Engineer: What surface does this nanobody cover?

Analyst: A mostly helical patch of hydrophobic and charged side chains, plus an adjoining loop, on the pentacotripeptide-repeat region of a PRORP domain-containing protein from Amygdaloideae. All structures and binding effects here are computed, and none has been tested experimentally.

Engineer: The target is: MKLLRSSSNPWRGYAISRVFGALFYSTEVLPSSSSPPFELLHSRIWQIRNPRDSILPVLRQWRVEGGDVKQPELQGFIKRLRGYRRYCHALQISEWMSDEMKHVLRPGDIAVRLDLTSKVHGLEEAERYFDSIPESLKVVPVYGALLYCYAKHNCLEKAESVFEKMKELGFLKVPLCYNTMLNLYSQMGKHGKPLRM

The starting nanobody is: QVQLQESGGGLVQAGGSLRLSCAASGSISSDRSMGWYRQAPGKQREFVAISMRYGTLDAGSVKGRFTISRDNAKNTVYLQMNSLEPEDTAVYYCNVLNNNRQYWGQGTQVTVSA

The predicted pose of the binder on its target:
């Protein structure tokens, strides 16, 4: 029986393709930086399969090894983890980015953290986070995320209040917020019964 | 403790108009959202339009043909239905949202003949 060292097969691509990719496609172009290749960090994060295992030790060890992680790369990790419904891990990176790395968050990053907070810790914690955001950063994506949180939790009056506030602020310029409210009202119609009075 | 009374339904020919009314009584403040849903035979009840405190929202399927309006002094919501089509045939239900609860009327039949 021959060993299956197959070149492009899933197992074999690990041995050749990874070394080749790391050697020729490193994001580090300057020899004065001895950062480990980005593909290694990606691999370590994706090998964590238990949602109860924290990503933070992996990120902290990466920094100890001289690795650097830029804000767009962290945003990429968060986006992919959300796509795989690994919300706890995505939230850990989002919090680490602002709290330990001290990156200046953009309104989109804040909106993502708000959404993740509601998915992981629930609506009350998401509301506390929203209240902590400086008013200058409470712009369209942040209010849109709050609206979506209330709509997903069927909090009708709070969703209407946020929608009204967004109208006052001139934030209702995109279809997403209207579609969020339309979906909410549509769901409400499917579950209610007429009262016999 | 909210009671809703719909009126204004009936039979109308395609292209015609009807105006539905829904009066709310009981323990309701004038700032609560009131709206309209409809249910055709064998179909799920669908959203038509809602009057919120500071604005209105309507379903795409009725956009431009139906207009929701409100008389807060009477706690009454209206649905002006123009350019009616046979596909608009349904029982139309009034709805009010109060403290995250829905209250529904008995419904009024609208029948649009070809």
């Amino acid at each position: 029986m021959k060993l299956l060292r197959s070149s492009s097969n899933p197992w074999r691509g690990y041995a050749i393709s990874r070394v080749f990719g790391a050697l020729f496609y490193s994001t580090e172009v300057l020899p004065s930086s001895s950062s480990p290749p980005f593909e290694l960090l990606h691999s370590r994060i994706w090998q964590i399969r238990n949602p109860r295992d924290s990503i933070l030790p992996v990120l902290r060890q990466w920094r100890v090894e001289g690795g650097d992680v830029k804000q767009p790369e962290l945003q990429g990790f968060i986006k992919r983890l959300r796509g795989y419904r690994r919300y706890c891990h995505a939230l850990q990176i989002s919090e680490w980015m602002s709290d330990e790395m001290k990156h200046v968050l953009r309104p989109g990053d804040i909106a993502v953290r708000l959404d993740l907070t509601s998915k992981v810790h629930g609506l009350e914690e998401a509301e506390r986070y929203f209240d902590s955001i400086p008013e200058s950063l409470k712009v369209v994506p942040v209010y849109g995320a709050l609206l979506y949180c209330y709509a997903k939790h069927n909090c009708l009056e709070k969703a209407e209040s946020v929608f009204e506030k967004m109208k006052e602020l001139g934030f209702l310029k995109v279809p997403l917020c209207y579609n969020t409210m339309l979906n909410l009202y549509s769901q409400m119609g499917k579950h209610g019964k007429p009262l016999r009075m | 403790q909210v009671q809703l009374q719909e009126s204004g339904g009936g039979l109308v020919q395609a292209g015609g108009s009807l105006r539905l009314s829904c009066a709310a009584s009981g323990s309701i403040s004038s700032d609560r959202s009131m709206g309209w849903y409809r249910q055709a035979p064998g179909k799920q009840r669908e959203f038509v339009a809602i009057s919120m405190r500071y604005g209105t929202l309507d379903a795409g399927s009725v956009k431009g043909r139906f207009t929701i309006s409100r008389d807060n002094a009477k706690n009454t919501v209206y649905l002006q239905m123009n350019s009616l089509e046979p596909e608009d045939t349904a029982v139309y239900y009034c709805n009010v949202l109060n403290n995250n609860r829905q209250y529904w009327g008995q419904g009024t039949q609208v029948t649009v003949s070809a």

Numbering is sequential along each chain, with no antibody scheme. What does R53->Y do in the binder's CDR2?

Analyst: R53 only grazes the target's E164, yet this design is far less likely to bind, by the model. No reliable pose emerges, and so faint a contact doesn't explain why.

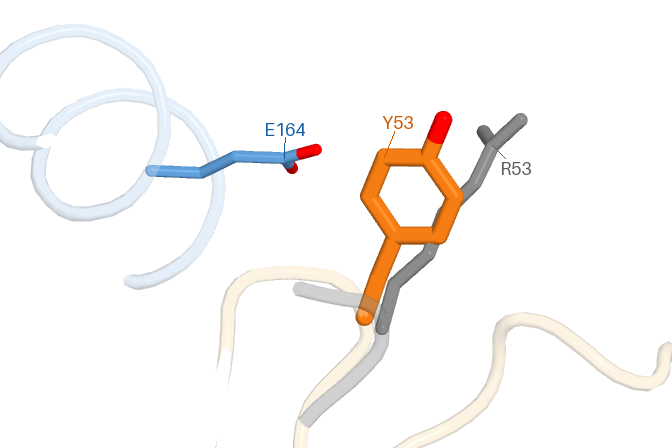
R53->Y near E164, overlaid on the earlier pose, with the old side chain gray, the new one orange and target residues blue. The close-ups each come from a single predicted structure, whose polar contacts are dashed; the text counts only contacts that most of the models share.

Engineer: And R32->Y + Y54->T + L57->Y?

Analyst: R32, in CDR1, forms a salt bridge with the target's E157. In CDR2, Y54 touches E164 and hydrogen-bonds through its backbone to K167, while L57 rests on Y178, M181, L182 and Y185. Predicted binding becomes far less likely. There is no dependable pose, and no single substitution can be blamed.

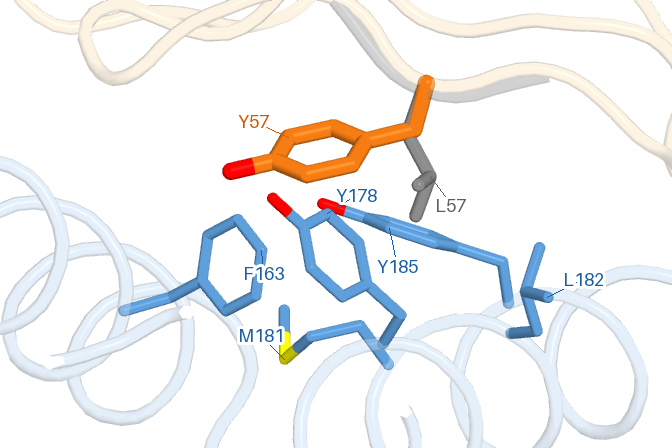
L57->Y overlaid on the earlier pose, near F163, Y178, M181, L182 and Y185.

Engineer: What about L57->Y alone?

Analyst: It replaces the leucine on that same hydrophobic patch. The model finds binding far less likely and cannot place the binder confidently. Tyrosine is probably too bulky or polar for the spot.

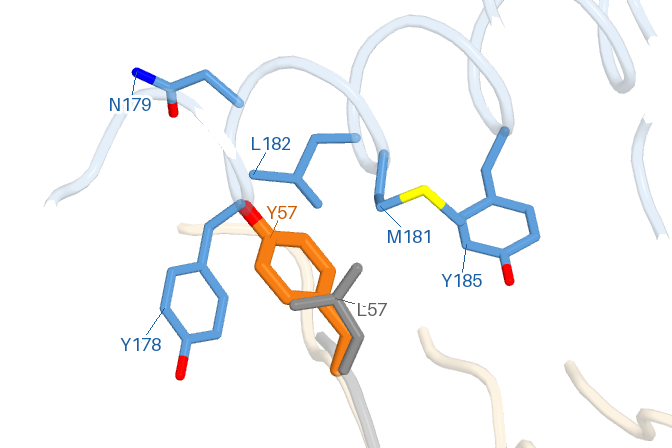
L57->Y overlaid on the earlier pose, near Y178, M181, L182 and Y185.

Engineer: How does I50->F + L57->V + N98->R fare?

Analyst: I50, in CDR2, lies against the target's Y185 beside L57's patch, and N98, in CDR3, brushes E157. This design is far less likely to bind, by the model, and has no settled pose. Reshaping the hydrophobic contacts may be responsible, but the effects can't be separated.

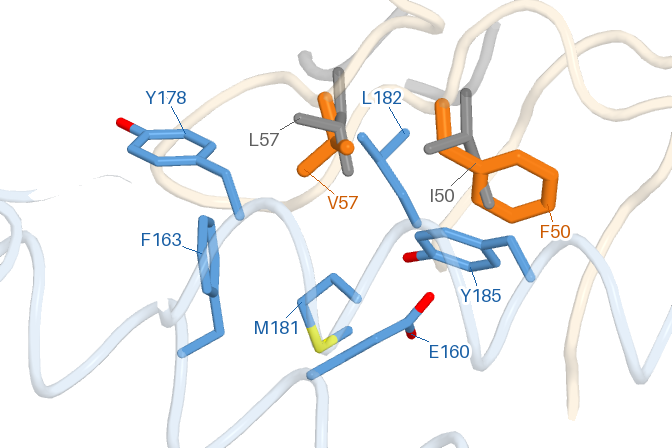
L57->V and I50->F with F163, Y178, L182 and Y185.

Engineer: What does R32->Q do?

Analyst: It removes the charge that pairs with the target's E157. The predicted chance of binding is about unchanged. Q32 makes no lasting contact, so the salt bridge seems dispensable, and the starting design stays.

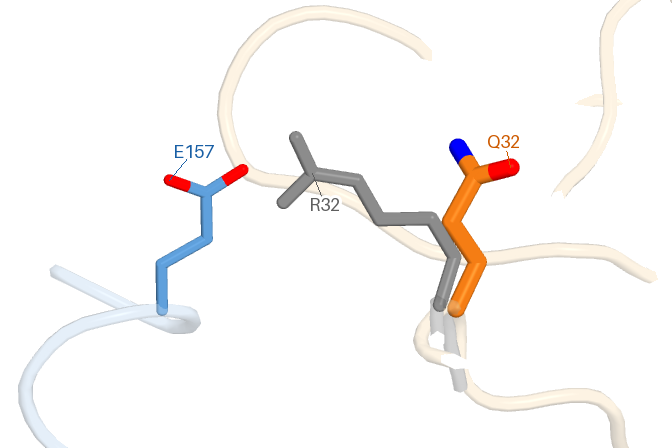
R32->Q beside E157.

Engineer: And Y54->F + N100->H?

Analyst: Y54 contacts the target's E164 and K167, and N100, in CDR3, hydrogen-bonds with L156 and E157. By the model, this design is more likely to bind, making it the best design so far. F54 keeps those partners and adds E160 and F163, while H100 bonds to E157 and touches M197. Dropping the hydroxyl may let the ring settle against F163, though either substitution could be responsible.

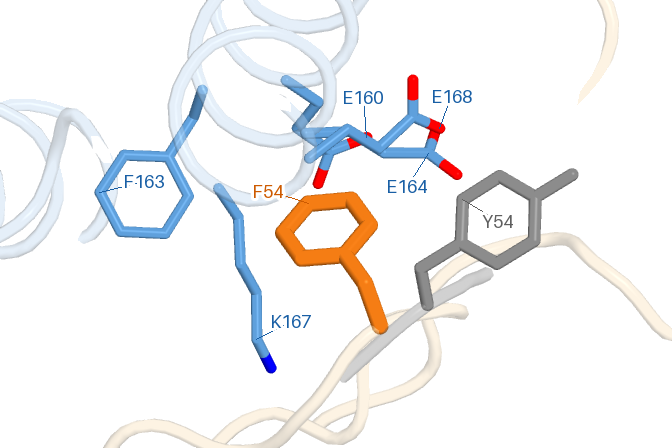
Y54->F with E160, F163, E164 and K167.

Engineer: What happens with L97->F on top of that?

Analyst: L97, in CDR3, lies against the target's L156 and E157. Binding is predicted to be more likely, so F97 carries forward. It keeps L156 and reaches Y185 and M188, suggesting that the larger ring fills this hydrophobic space better.

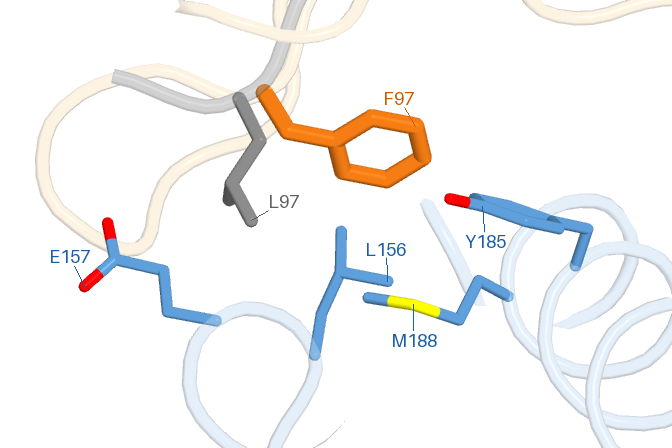
L97->F with L156, E157, Y185 and M188.

Engineer: And N98->Q?

Analyst: N98 has no persistent target contact here. The model rates binding about as likely as before. Q98 merely skims E157, apparently adding little, and isn't kept.

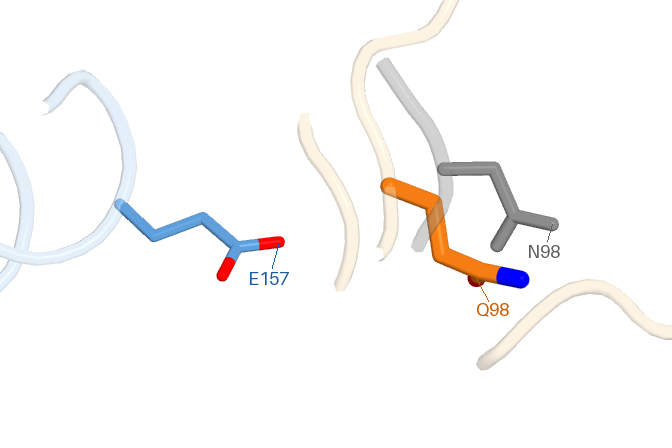
N98->Q near E157.

Engineer: What about R53->Y + N98->Q?

Analyst: In the best design so far, R53 forms a salt bridge with the target's E164, while N98 is free. The pair is less likely to bind, by the model. Y53 makes a hydrogen bond to E164 instead. Since N98->Q alone is neutral, tyrosine is the probable cause, perhaps suiting this acidic spot less than a flexible, positive side chain.

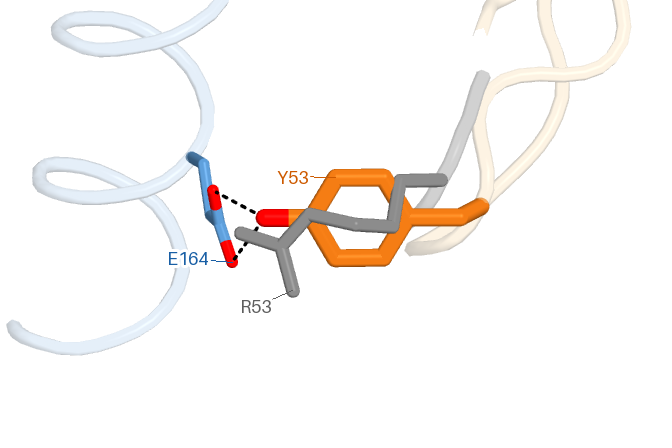
R53->Y beside E164.

Engineer: And D31->P + F54->W + D58->R?

Analyst: D31, in CDR1, has no regular partner. F54 contacts the target's F163, E164 and K167, and D58 grazes L182. Binding comes out less likely in the model. The substituted positions keep much the same contacts, but F97 loses Y185 and M188, and R53 its salt bridge. The binder may shift, though which substitution would cause that is unclear.

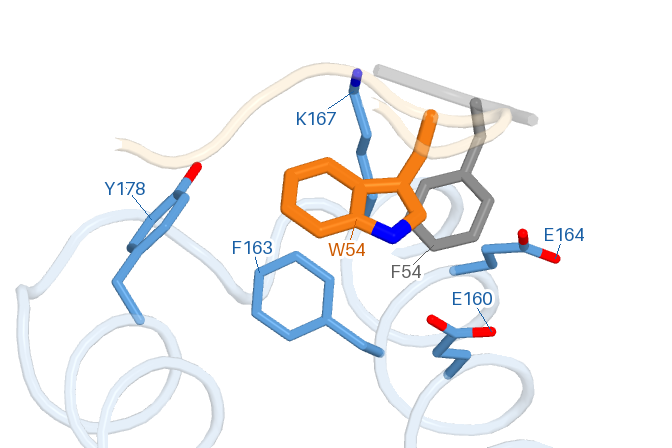
F54->W with F163, E164 and K167.

Engineer: What does going back with H100->N do?

Analyst: H100 leans on the target's E157. The predicted likelihood of binding holds steady, and H100 stays. N100 hardly reaches E157, so that contact seems minor, which points to Y54->F as the source of the earlier gain.

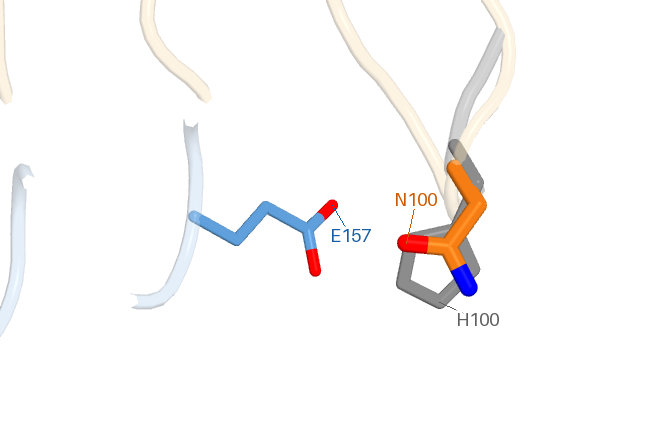
H100->N beside E157.

Engineer: How about G55->S + D58->R + H100->N?

Analyst: G55, in CDR2, has no stable contact, D58 brushes the target's L182, and H100 touches E157. This design is more likely to bind, by the model, and becomes the best design so far. S55 hydrogen-bonds to E164 through both backbone and hydroxyl, N100's backbone bonds to E157, and R58 still only brushes L182. R53's salt bridge disappears. Serine's bonds plausibly explain the gain, but G55->S isn't isolated.

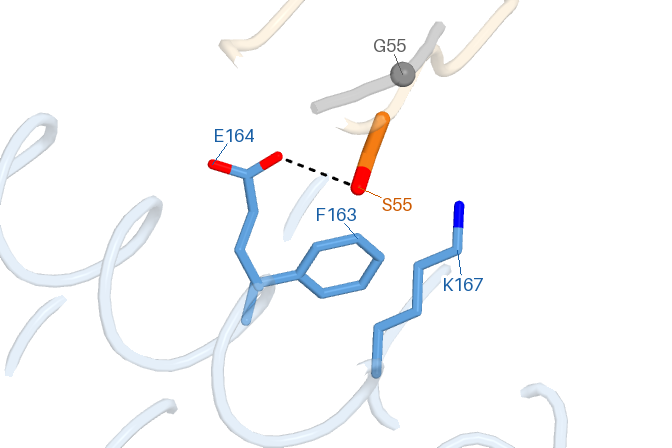
G55->S with F163, E164 and K167.

Engineer: And R32->Q + L57->V + Q102->H?

Analyst: R32 now just skims the target's E157, L57 sits on F163 and L182, and Q102, in CDR3, hydrogen-bonds to M188's backbone. The model makes binding far less likely, with no trustworthy pose. R32->Q is harmless in the starting design, so suspicion falls on the shorter valine, the histidine, or both.

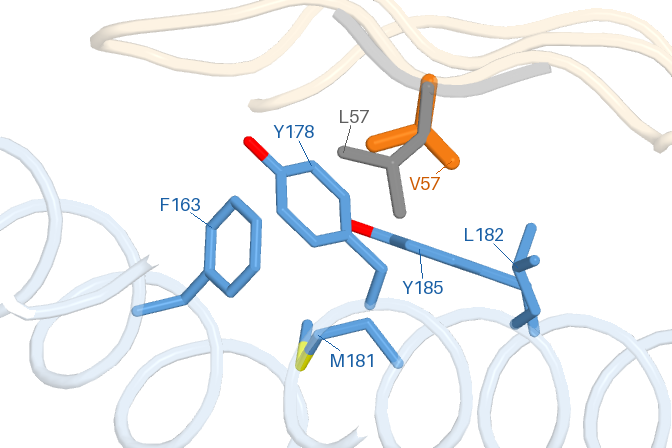
L57->V overlaid on the earlier pose, near F163, L182 and Y185.

Engineer: What about R101->Y?

Analyst: R101, in CDR3, doesn't consistently touch the target. Predicted binding is neither more nor less likely. Y101 finds no partner either, which probably explains that, and R101 stays.

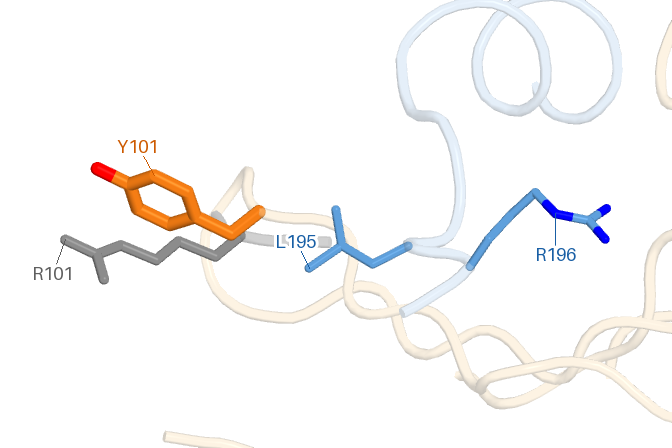
R101->Y near L195 and R196.

Engineer: And S55->D?

Analyst: S55 hydrogen-bonds to the target's E164. By the model, the design is less likely to bind. D55 gains a salt bridge with K167 but gives up E164. Aspartate can't replace the hydroxyl as a donor and probably repels the glutamate.

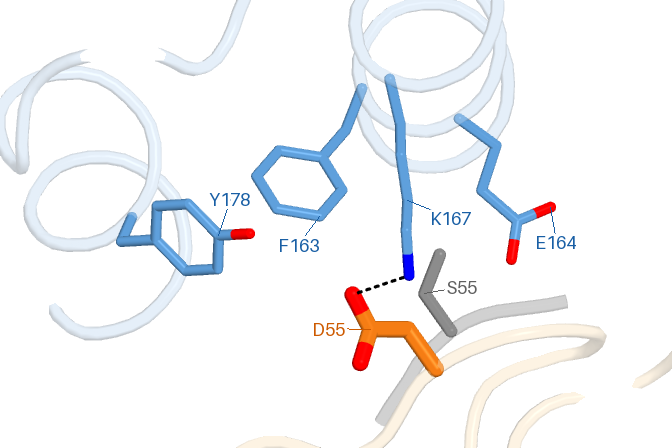
S55->D with E164 and K167.

Engineer: How does F54->Y + S55->R + F97->L fare?

Analyst: F54 and S55 both engage the target's E164, and F97 covers L156 and M188. The computed chance of binding is far lower, and no convincing pose remains. Undoing two earlier substitutions while putting a long arginine in serine's place may compound the losses, but their shares are unknown.

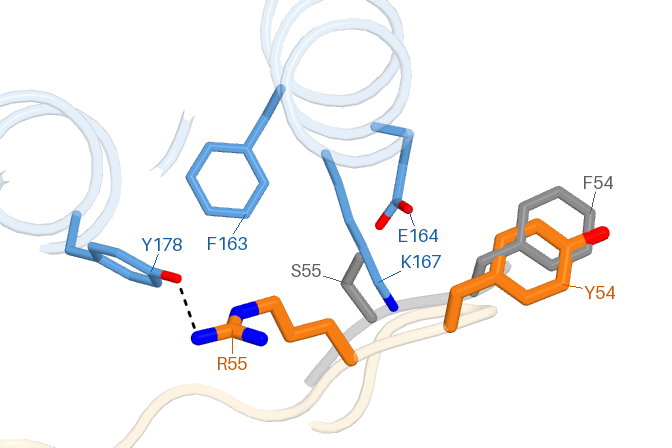
S55->R and F54->Y with F163, E164 and K167.

Engineer: And F54->V + R58->H + N98->D?

Analyst: F54 rests on the target's E164 and bonds to it through the backbone, while R58 and N98 lightly touch L182 and E157. Binding is about equally likely, by the model, so none is kept. V54 retains the backbone bond, H58 still grazes L182, and D98 puts a like charge near E157. The ring at 54 may be unnecessary here, unless the effects cancel.

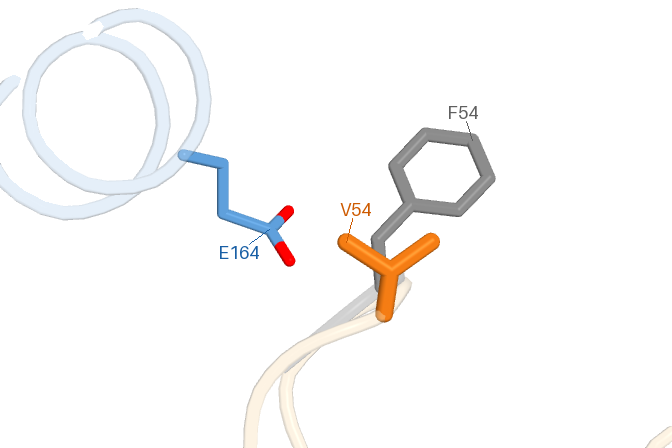
F54->V beside E164.

Engineer: What does R53->K do?

Analyst: R53 now only brushes the target's E164. The model sees no real change in the chance of binding, and R53 stays. K53 brushes E164 too, so a long, positive side chain seems sufficient.

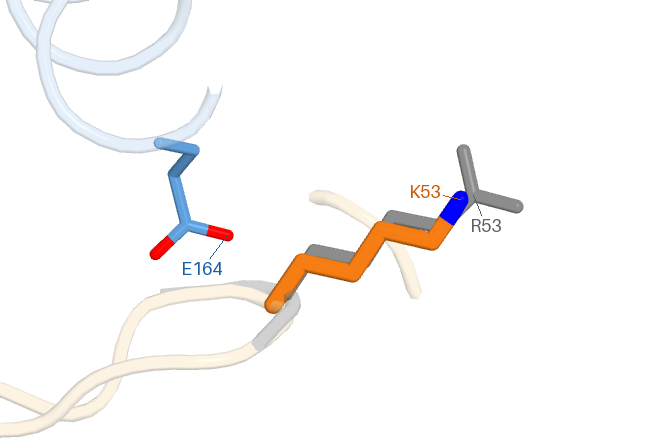
R53->K near E164.

Engineer: Which design is best overall?

Analyst: The one with Y54->F + G55->S + D58->R + L97->F, which by the model is far more likely to bind than the start and has a confidently predicted interface.

Its sequence is: QVQLQESGGGLVQAGGSLRLSCAASGSISSDRSMGWYRQAPGKQREFVAISMRFSTLRAGSVKGRFTISRDNAKNTVYLQMNSLEPEDTAVYYCNVFNNNRQYWGQGTQVTVSA

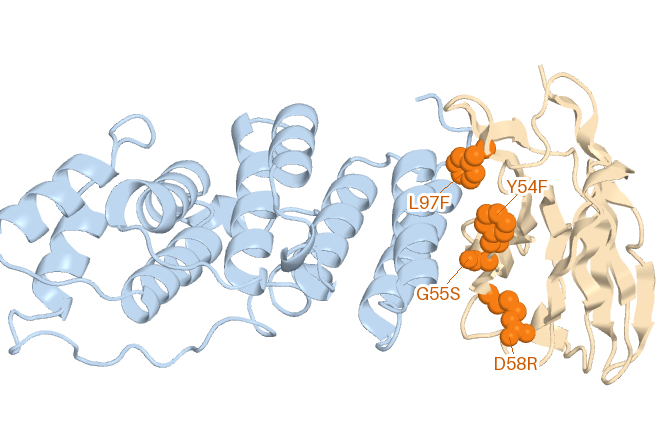
The final complex, with the target pale blue, the binder pale orange and side chains that differ from the start as orange spheres.

Engineer: So what does this target want from a binder?

Analyst: The predictions favor hydrophobic coverage of its helices: phenylalanine at binder position 97 against L156 and M188, and leucine at 57 against F163 and L182. Near the target's E164, they favor serine at 55, a nonpolar residue such as phenylalanine at 54, and arginine or lysine at 53.

The binder's F47, I50 and M52 extend the packing, S33 bonds to E160, and the backbones of N99 and N100 bond to E157. Y37, R45, Q102 and W104 hold the stretch from the target's Y185 to P194. None of these except N100 is varied alone, so their roles are inferred from modeled contacts.

The predictions argue against tyrosine at 53 or 57 and aspartate at 55, and less certainly against valine at 57, which appears only in combinations. Positions 32, 98, 100 and 101 tolerate the single substitutions tried. Salt bridges appear to matter less here than snug packing and well-placed hydrogen bonds.